Interviewer: A methionine sits beside a pair of aspartates in a loop of our target, a bacterial DUF427 domain-containing protein. The binder is a nanobody, numbered sequentially along its chain.

Target: MTQHDSGSRPVHIPTAEYPITVTPTGRHVTVRVGGEVVAETDHALTLQEADRPAVQYIPMDDVNGELLSRTTTSSYCPFKGDAAYYTVTTAAGQTVADVIWTYEQPFPAVAAIAGHIAFYPDKADISVGQD

Starting nanobody: QVQLVESGGGLVQPGGSLRLSCAASGFTDDIYNYAWFRQAPGKEREGVSWLRVYYGTTTYVDSVKDRFTISRHNANNTVYLQMNMLKPEDTAIYYCAARKGRFFARDEERYDYWGQGTQVTVSS

Here is the predicted structure of the unmutated complex.
Amino acid sequence: MTQHDSGSRPVHIPTAEYPITVTPTGRHVTVRVGGEVVAETDHALTLQEADRPAVQYIPMDDVNGELLSRTTTSSYCPFKGDAAYYTVTTAAGQTVADVIWTYEQPFPAVAAIAGHIAFYPDKADISVGQD
Amino acid sequence: QVQLVESGGGLVQPGGSLRLSCAASGFTDDIYNYAWFRQAPGKEREGVSWLRVYYGTTTYVDSVKDRFTISRHNANNTVYLQMNMLKPEDTAIYYCAARKGRFFARDEERYDYWGQGTQVTVSS
Repeated sequence: MTQHDSGSRPVHIPTAEYPITVTPTGRHVTVRVGGEVVAETDHALTLQEADRPAVQYIPMDDVNGELLSRTTTSSYCPFKGDAAYYTVTTAAGQTVADVIWTYEQPFPAVAAIAGHIAFYPDKADISVGQD
Repeated sequence: QVQLVESGGGLVQPGGSLRLSCAASGFTDDIYNYAWFRQAPGKEREGVSWLRVYYGTTTYVDSVKDRFTISRHNANNTVYLQMNMLKPEDTAIYYCAARKGRFFARDEERYDYWGQGTQVTVSS
């Protein structure tokens, strides 16, 4: 009987010692990949996880879906759930693999990021406006 | 399972205004984009204006920017195109379209539902 091994993955809930917050960014966010604008929004969410760098979560509505291909890459975060990934292919034909991640069914602590995606900052140019 | 019906086309003088309507019926809960496309005589159909449903964000081609306004009224499931300062080059059949995909797309190949079109004629 191996049922216990196959169905159990750790689930963590943020605490005061390891907090996760999701708040409106409140500024214009533009993301470029290979010089091409892939996303542009006034409705980004800032996710701050403990001392990690803040992450901009961008509504799928504001992402150019014509440049995207879903891949078979997946990952698991015990605070957020299963992540799916997208590759960007620019109009010039440049392909940047798995530059986008998303949690399609995020855990309750970060439910607000449902319907949003994020970009790896080492593979994309993320510009957050001043105001 | 979604039906789109355009209305409001007609003949108008240059500089005039016209308001197109697109009544959406059926199951619209999974529609994330609405758009207006147009096809002028002898030309390929082109996108004119797009509406992203979640936040109401609008996009326009440069040739109609500041003259045309796309909007949506939730209560009657109707999408509008207000066209001001009309020019003879705006003469075309105008089509309403709707898209289910969560990500934004401009290209007509990405749109799932189409109306039959309404003629707009701007006569000089």

How do they meet?

Designer: Everything said here about structures and binding is computed, not measured. The nanobody's CDR2 loop lies against target His43, Pro59, Asp61 and Asp62. Its CDR3 loop covers that methionine, Met60, and nearby hydrophobic residues, and reaches Glu66 in a target helix.

Interviewer: What does the first trial, R52S/Y55E/R102N, do to the nanobody?

Designer: Computed binding goes down sharply, so the start remains the working design. There, binder Arg52 forms a salt bridge with target Asp62, Tyr55 rests on target His43 and Pro59, and Arg102 on target Met60. The variant cannot be placed reliably. Removing positive charges and adding a negative one probably suits this acidic site poorly.

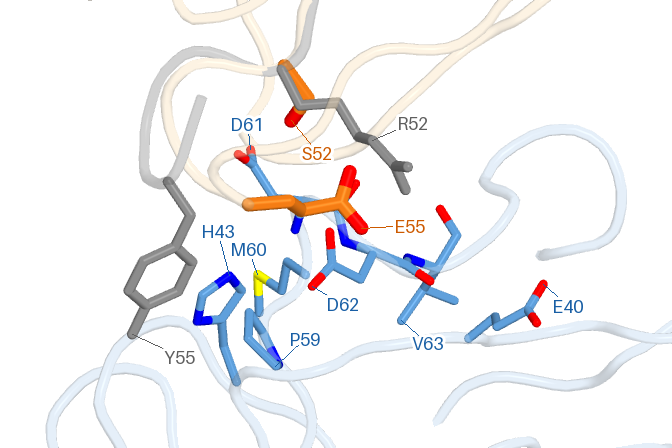
Y55E and R52S overlaid on the earlier pose near target His43, Asp61 and Asp62, with old side chains gray, new ones orange and target residues blue. Throughout, dashed lines are the polar contacts of just the one model drawn; the text counts only contacts that most of the models share.

Interviewer: What about R52K/D107N/R110H?

Designer: Computed binding goes up, and this becomes the working design. Lys52 keeps the salt bridge to target Asp62, and His110 lies against target Glu66 as the arginine did. In CDR3, Asp107 held a negative charge near Glu66, whereas neutral Asn107 keeps the backbone hydrogen bond and adds one from its side chain. That relief is a plausible cause, though the mutations are not separated.

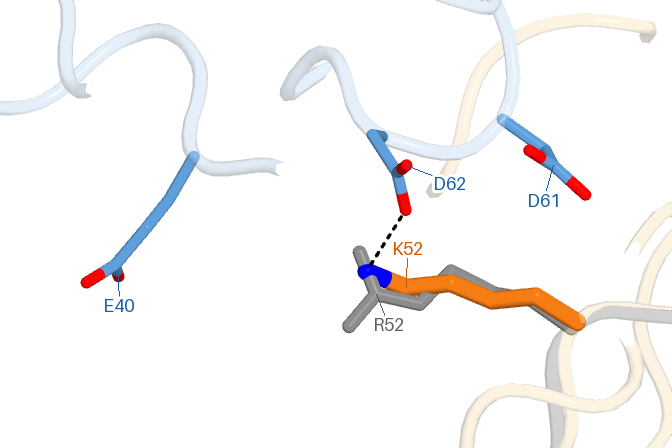
R52K with target Glu40, Asp61 and Asp62.

Interviewer: And F104V/A105M/N107R, all in CDR3?

Designer: They send computed binding far down, leaving no dependable pose. In the working design, Phe104 touches target Asp61 and pairs its backbone with those of Val63 and Gly65, while binder Ala105 and Asn107 meet Glu66. Longer side chains at 105 and 107 may crowd the helix, or valine may cover too little surface.

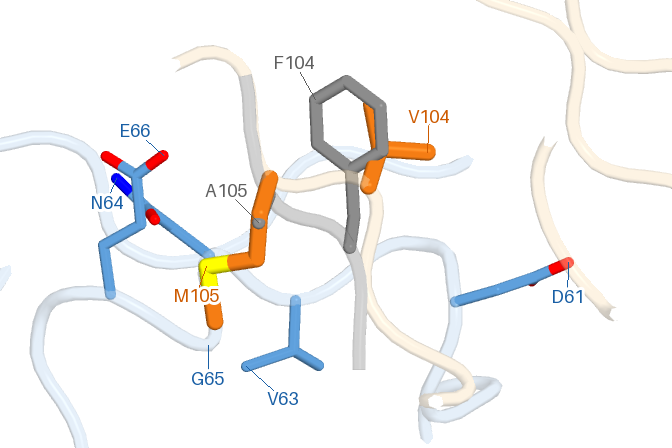
F104V and A105M overlaid on the earlier pose, with target Asp61, Val63, Gly65 and Glu66.

Interviewer: How does Y55R fare?

Designer: Computed binding holds about level, and the tyrosine stays. Arginine still reaches target His43 but leaves Pro59, and binder Tyr54 loses its backbone hydrogen bond to target Asp61. Positive charge near an acidic loop may offset those losses.

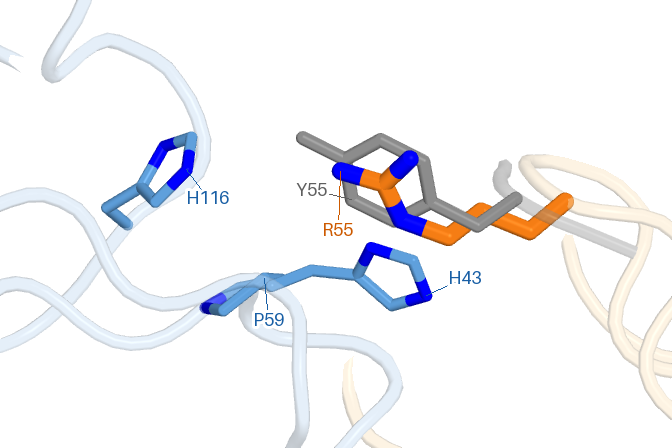
Y55R with target His43, Pro59 and His116.

Interviewer: What happens with E108A?

Designer: Computed binding is essentially unchanged, so it is not kept. Neither glutamate nor alanine at this CDR3 position makes lasting contact with the target, which probably explains the indifference.

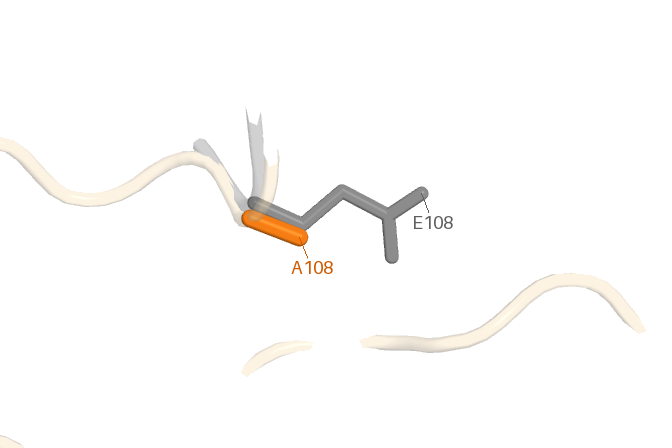
E108A, with no target residue near enough to draw.

Interviewer: And Y55S?

Designer: Computed binding goes down. Serine hydrogen-bonds to target Asp61 through both backbone and side chain, but gives up the ring's contact with His43 and Pro59. The new bonds apparently do not repay the lost packing.

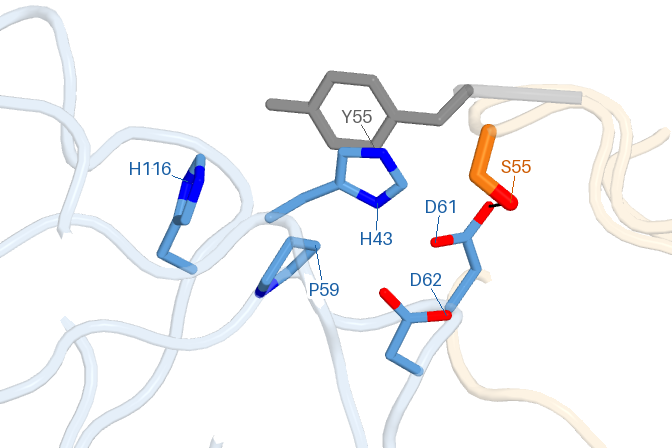
Y55S with target His43, Pro59 and Asp61.

Interviewer: What does N33Q do, over in CDR1?

Designer: It takes computed binding up and joins the working design. Glutamine carries the same amide on a longer side chain, yet both residues only graze target Asp61. The contacts do not explain the gain.

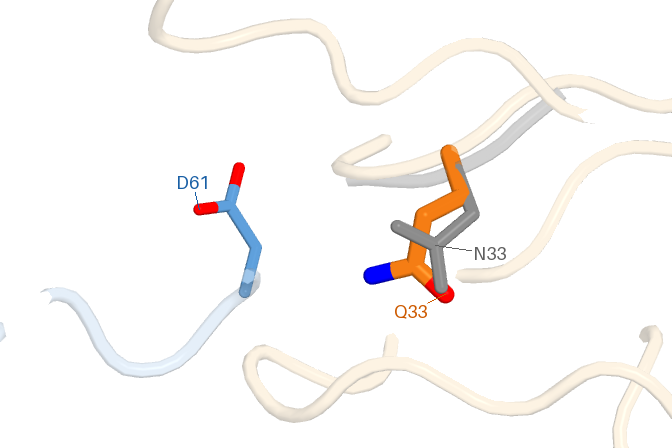
N33Q with target Asp61.

Interviewer: How about Y55D/N107D?

Designer: Computed binding goes down steeply, and no trustworthy pose emerges. The pair removes the ring that lay on target His43 and Pro59 and replaces the amide bonded to Glu66. Both mutations bring negative charge toward acidic target residues, so repulsion is a likely reason.

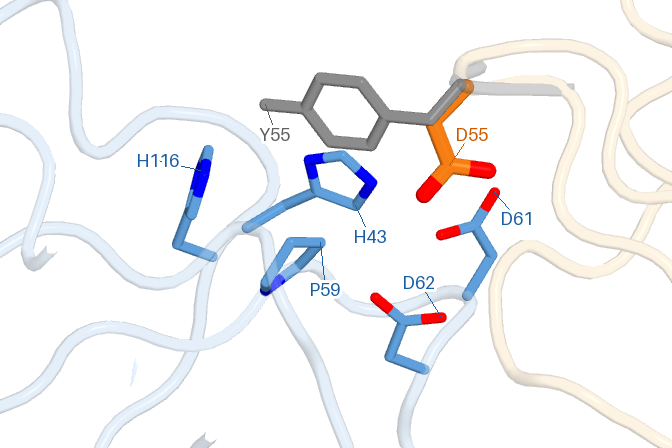
Y55D overlaid on the earlier pose, with target His43, Pro59, Asp61 and Asp62.

Interviewer: What comes of R102K/F103Y/F104L?

Designer: Computed binding goes a long way down, with the nanobody's placement uncertain. In the working design, Phe103 nestles among target Met60, Val63, Gly65, Leu68, Tyr86 and Ile117, while binder Arg102 and Phe104 hydrogen-bond to the target backbone on either side. The swaps look conservative, but a hydroxyl may be costly in that greasy pocket, and either neighboring mutation could also be responsible.

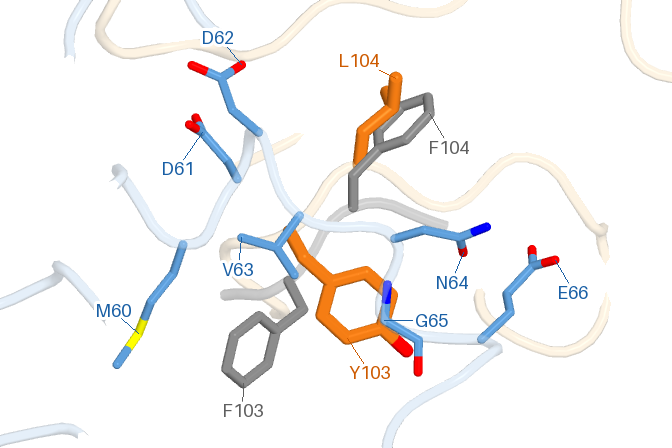
F103Y and F104L overlaid on the earlier pose, with target Met60 through Glu66.

Interviewer: And the trial of V53A/Y55K/A105S?

Designer: Computed binding goes down heavily. Lys55 trades target His43 and Pro59 for salt bridges with Asp61 and Asp62, and binder position 53 loses its faint touch on Asp61. In CDR3, Ser105 only brushes target Glu66, Asn107 loses its hydrogen bonds there, and Phe104 leaves Asp61. The added charge pairing seems unable to make up for a loosened interface.

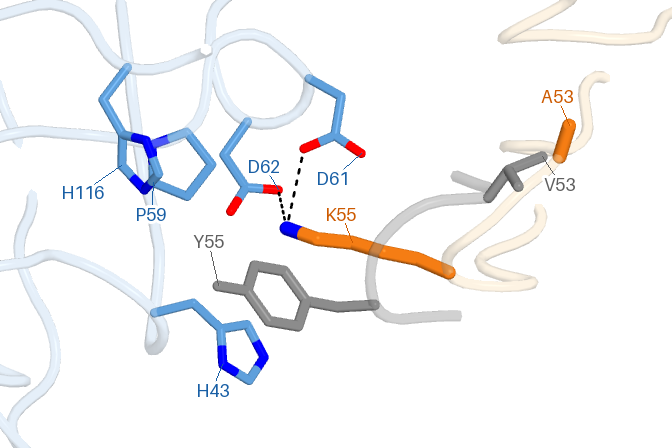
Y55K and V53A with target His43, Pro59, Asp61 and Asp62.

Interviewer: What about T57I, in CDR2?

Designer: That drives computed binding far down. Threonine and the larger, nonpolar isoleucine both just skim target His43, so the local contacts explain little. Binder Phe104 loses its contact with target Asp61, which may signal an indirect shift.

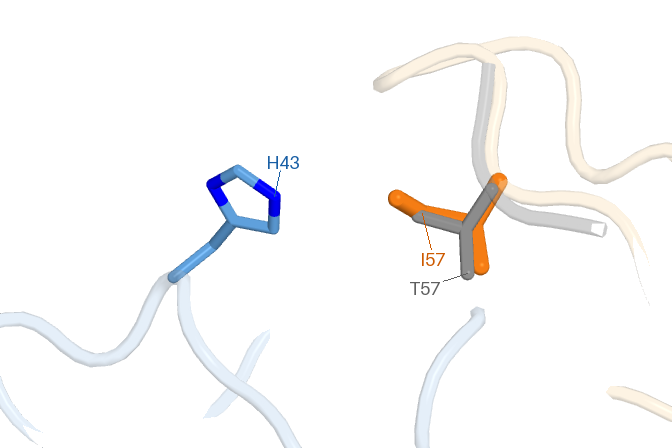
T57I with target His43.

Interviewer: How does Y54S/Y55R turn out?

Designer: Computed binding goes up, and both mutations enter the working design. Tyr54 was only grazing target Asp61, whereas Ser54 hydrogen-bonds to it. Arg55 gives up target Pro59 but lies against His43 and hydrogen-bonds to it too. Since Y55R alone made little difference in an earlier design, the small serine may help directly or give the arginine room to settle.

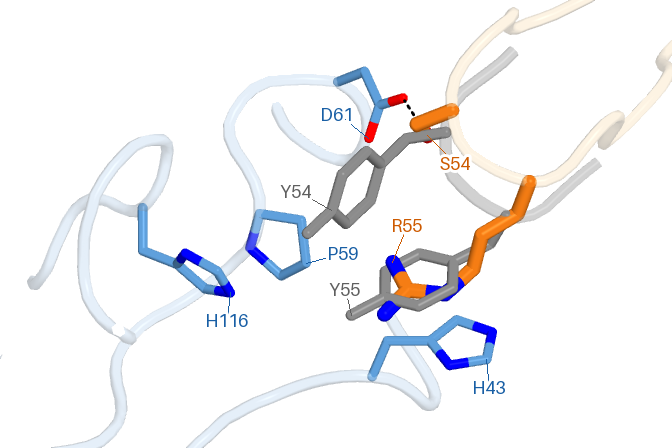
Y55R and Y54S with target His43, Pro59 and Asp61.

Interviewer: And R55T/F104Y?

Designer: Down goes computed binding, by a wide margin. Short Thr55 loses the hold on target His43 and scarcely reaches Asp61. Tyr104 keeps the backbone bonds to target Val63 and Gly65 but no longer rests on Asp61. Either loss could matter.

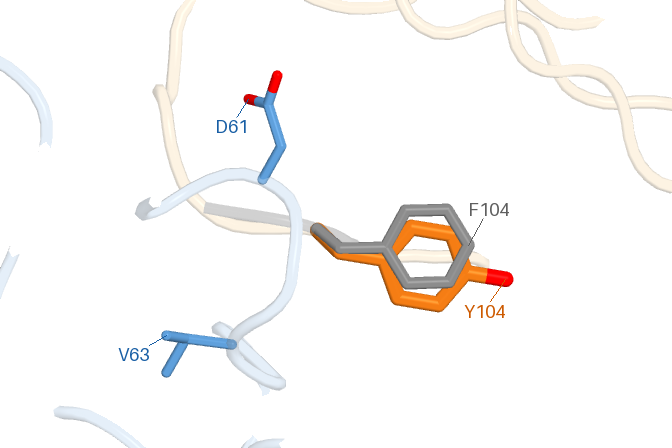
F104Y with target Asp61 and Val63.

Interviewer: What does F103G do?

Designer: Computed binding goes down sharply. Without the ring, the binder loses target Leu68, Tyr86 and Ile117 at this position and only brushes Met60, Val63 and Gly65. Binder Arg102 loses its backbone bond to target Asp61, and Phe104 shifts from Asp61 onto Asp62, Val63 and Asn64. This lone mutation suggests that Phe103 both fills the pocket and holds its neighbors in place.

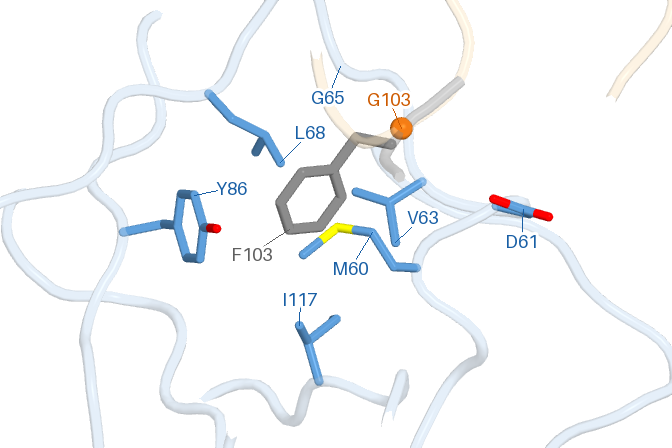
F103G with target Met60, Val63, Gly65, Leu68, Tyr86 and Ile117.

Interviewer: What happens with R102S/F103W/N107L?

Designer: Computed binding goes far down, and the pose is unresolved. Tryptophan may be too large for the phenylalanine's pocket, serine offers less than arginine to lay against target Met60, and leucine cannot make asparagine's side-chain hydrogen bond to Glu66. The blame cannot be divided among them.

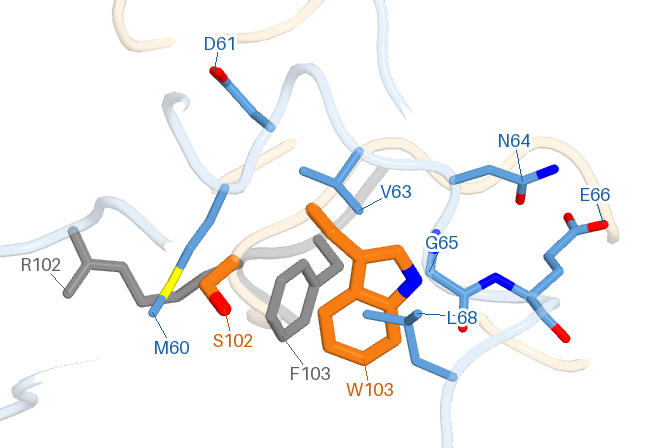
F103W and R102S overlaid on the earlier pose, with target Met60, Asp61, Val63 and Leu68.

Interviewer: Which design comes out best overall?

Designer: The one carrying N33Q/R52K/Y54S/Y55R/D107N/R110H. Its computed binding is far up on the start, and its interface is predicted with confidence.

Final nanobody: QVQLVESGGGLVQPGGSLRLSCAASGFTDDIYQYAWFRQAPGKEREGVSWLKVSRGTTTYVDSVKDRFTISRHNANNTVYLQMNMLKPEDTAIYYCAARKGRFFARNEEHYDYWGQGTQVTVSS

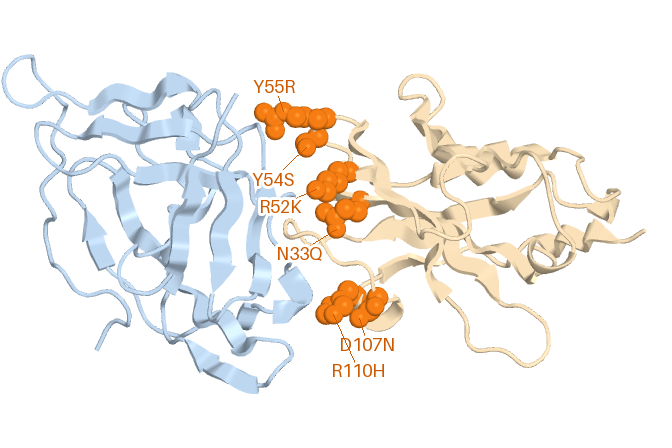
The whole final complex, with the target pale blue, the binder pale orange and side chains that differ from the start as orange spheres.

Interviewer: So what does this target want from a binder?

Designer: The predictions favor a phenylalanine at binder position 103, set into the hydrophobic pocket around target Met60, Val63, Leu68, Tyr86 and Ile117. Binder Arg102 and Phe104 flank it, packing on the target and pairing with its backbone. Against target Glu66, they favor a small Ala105 and a neutral hydrogen-bonding Asn107, supported by His110 and the backbone of Arg106, though those preferences come from combined mutations.

In CDR2, they favor a positive residue at 52 for target Asp62, and small, polar Ser54 for Asp61 together with long Arg55 for His43. Binder Gln33 and Thr57 are also preferred, for reasons the contacts leave unclear.

They disfavor adding negative charge near the target's acidic residues, removing the ring at 103, and short side chains at 55. New hydrogen bonds or salt bridges do not ensure better predicted binding when existing packing is lost along the way.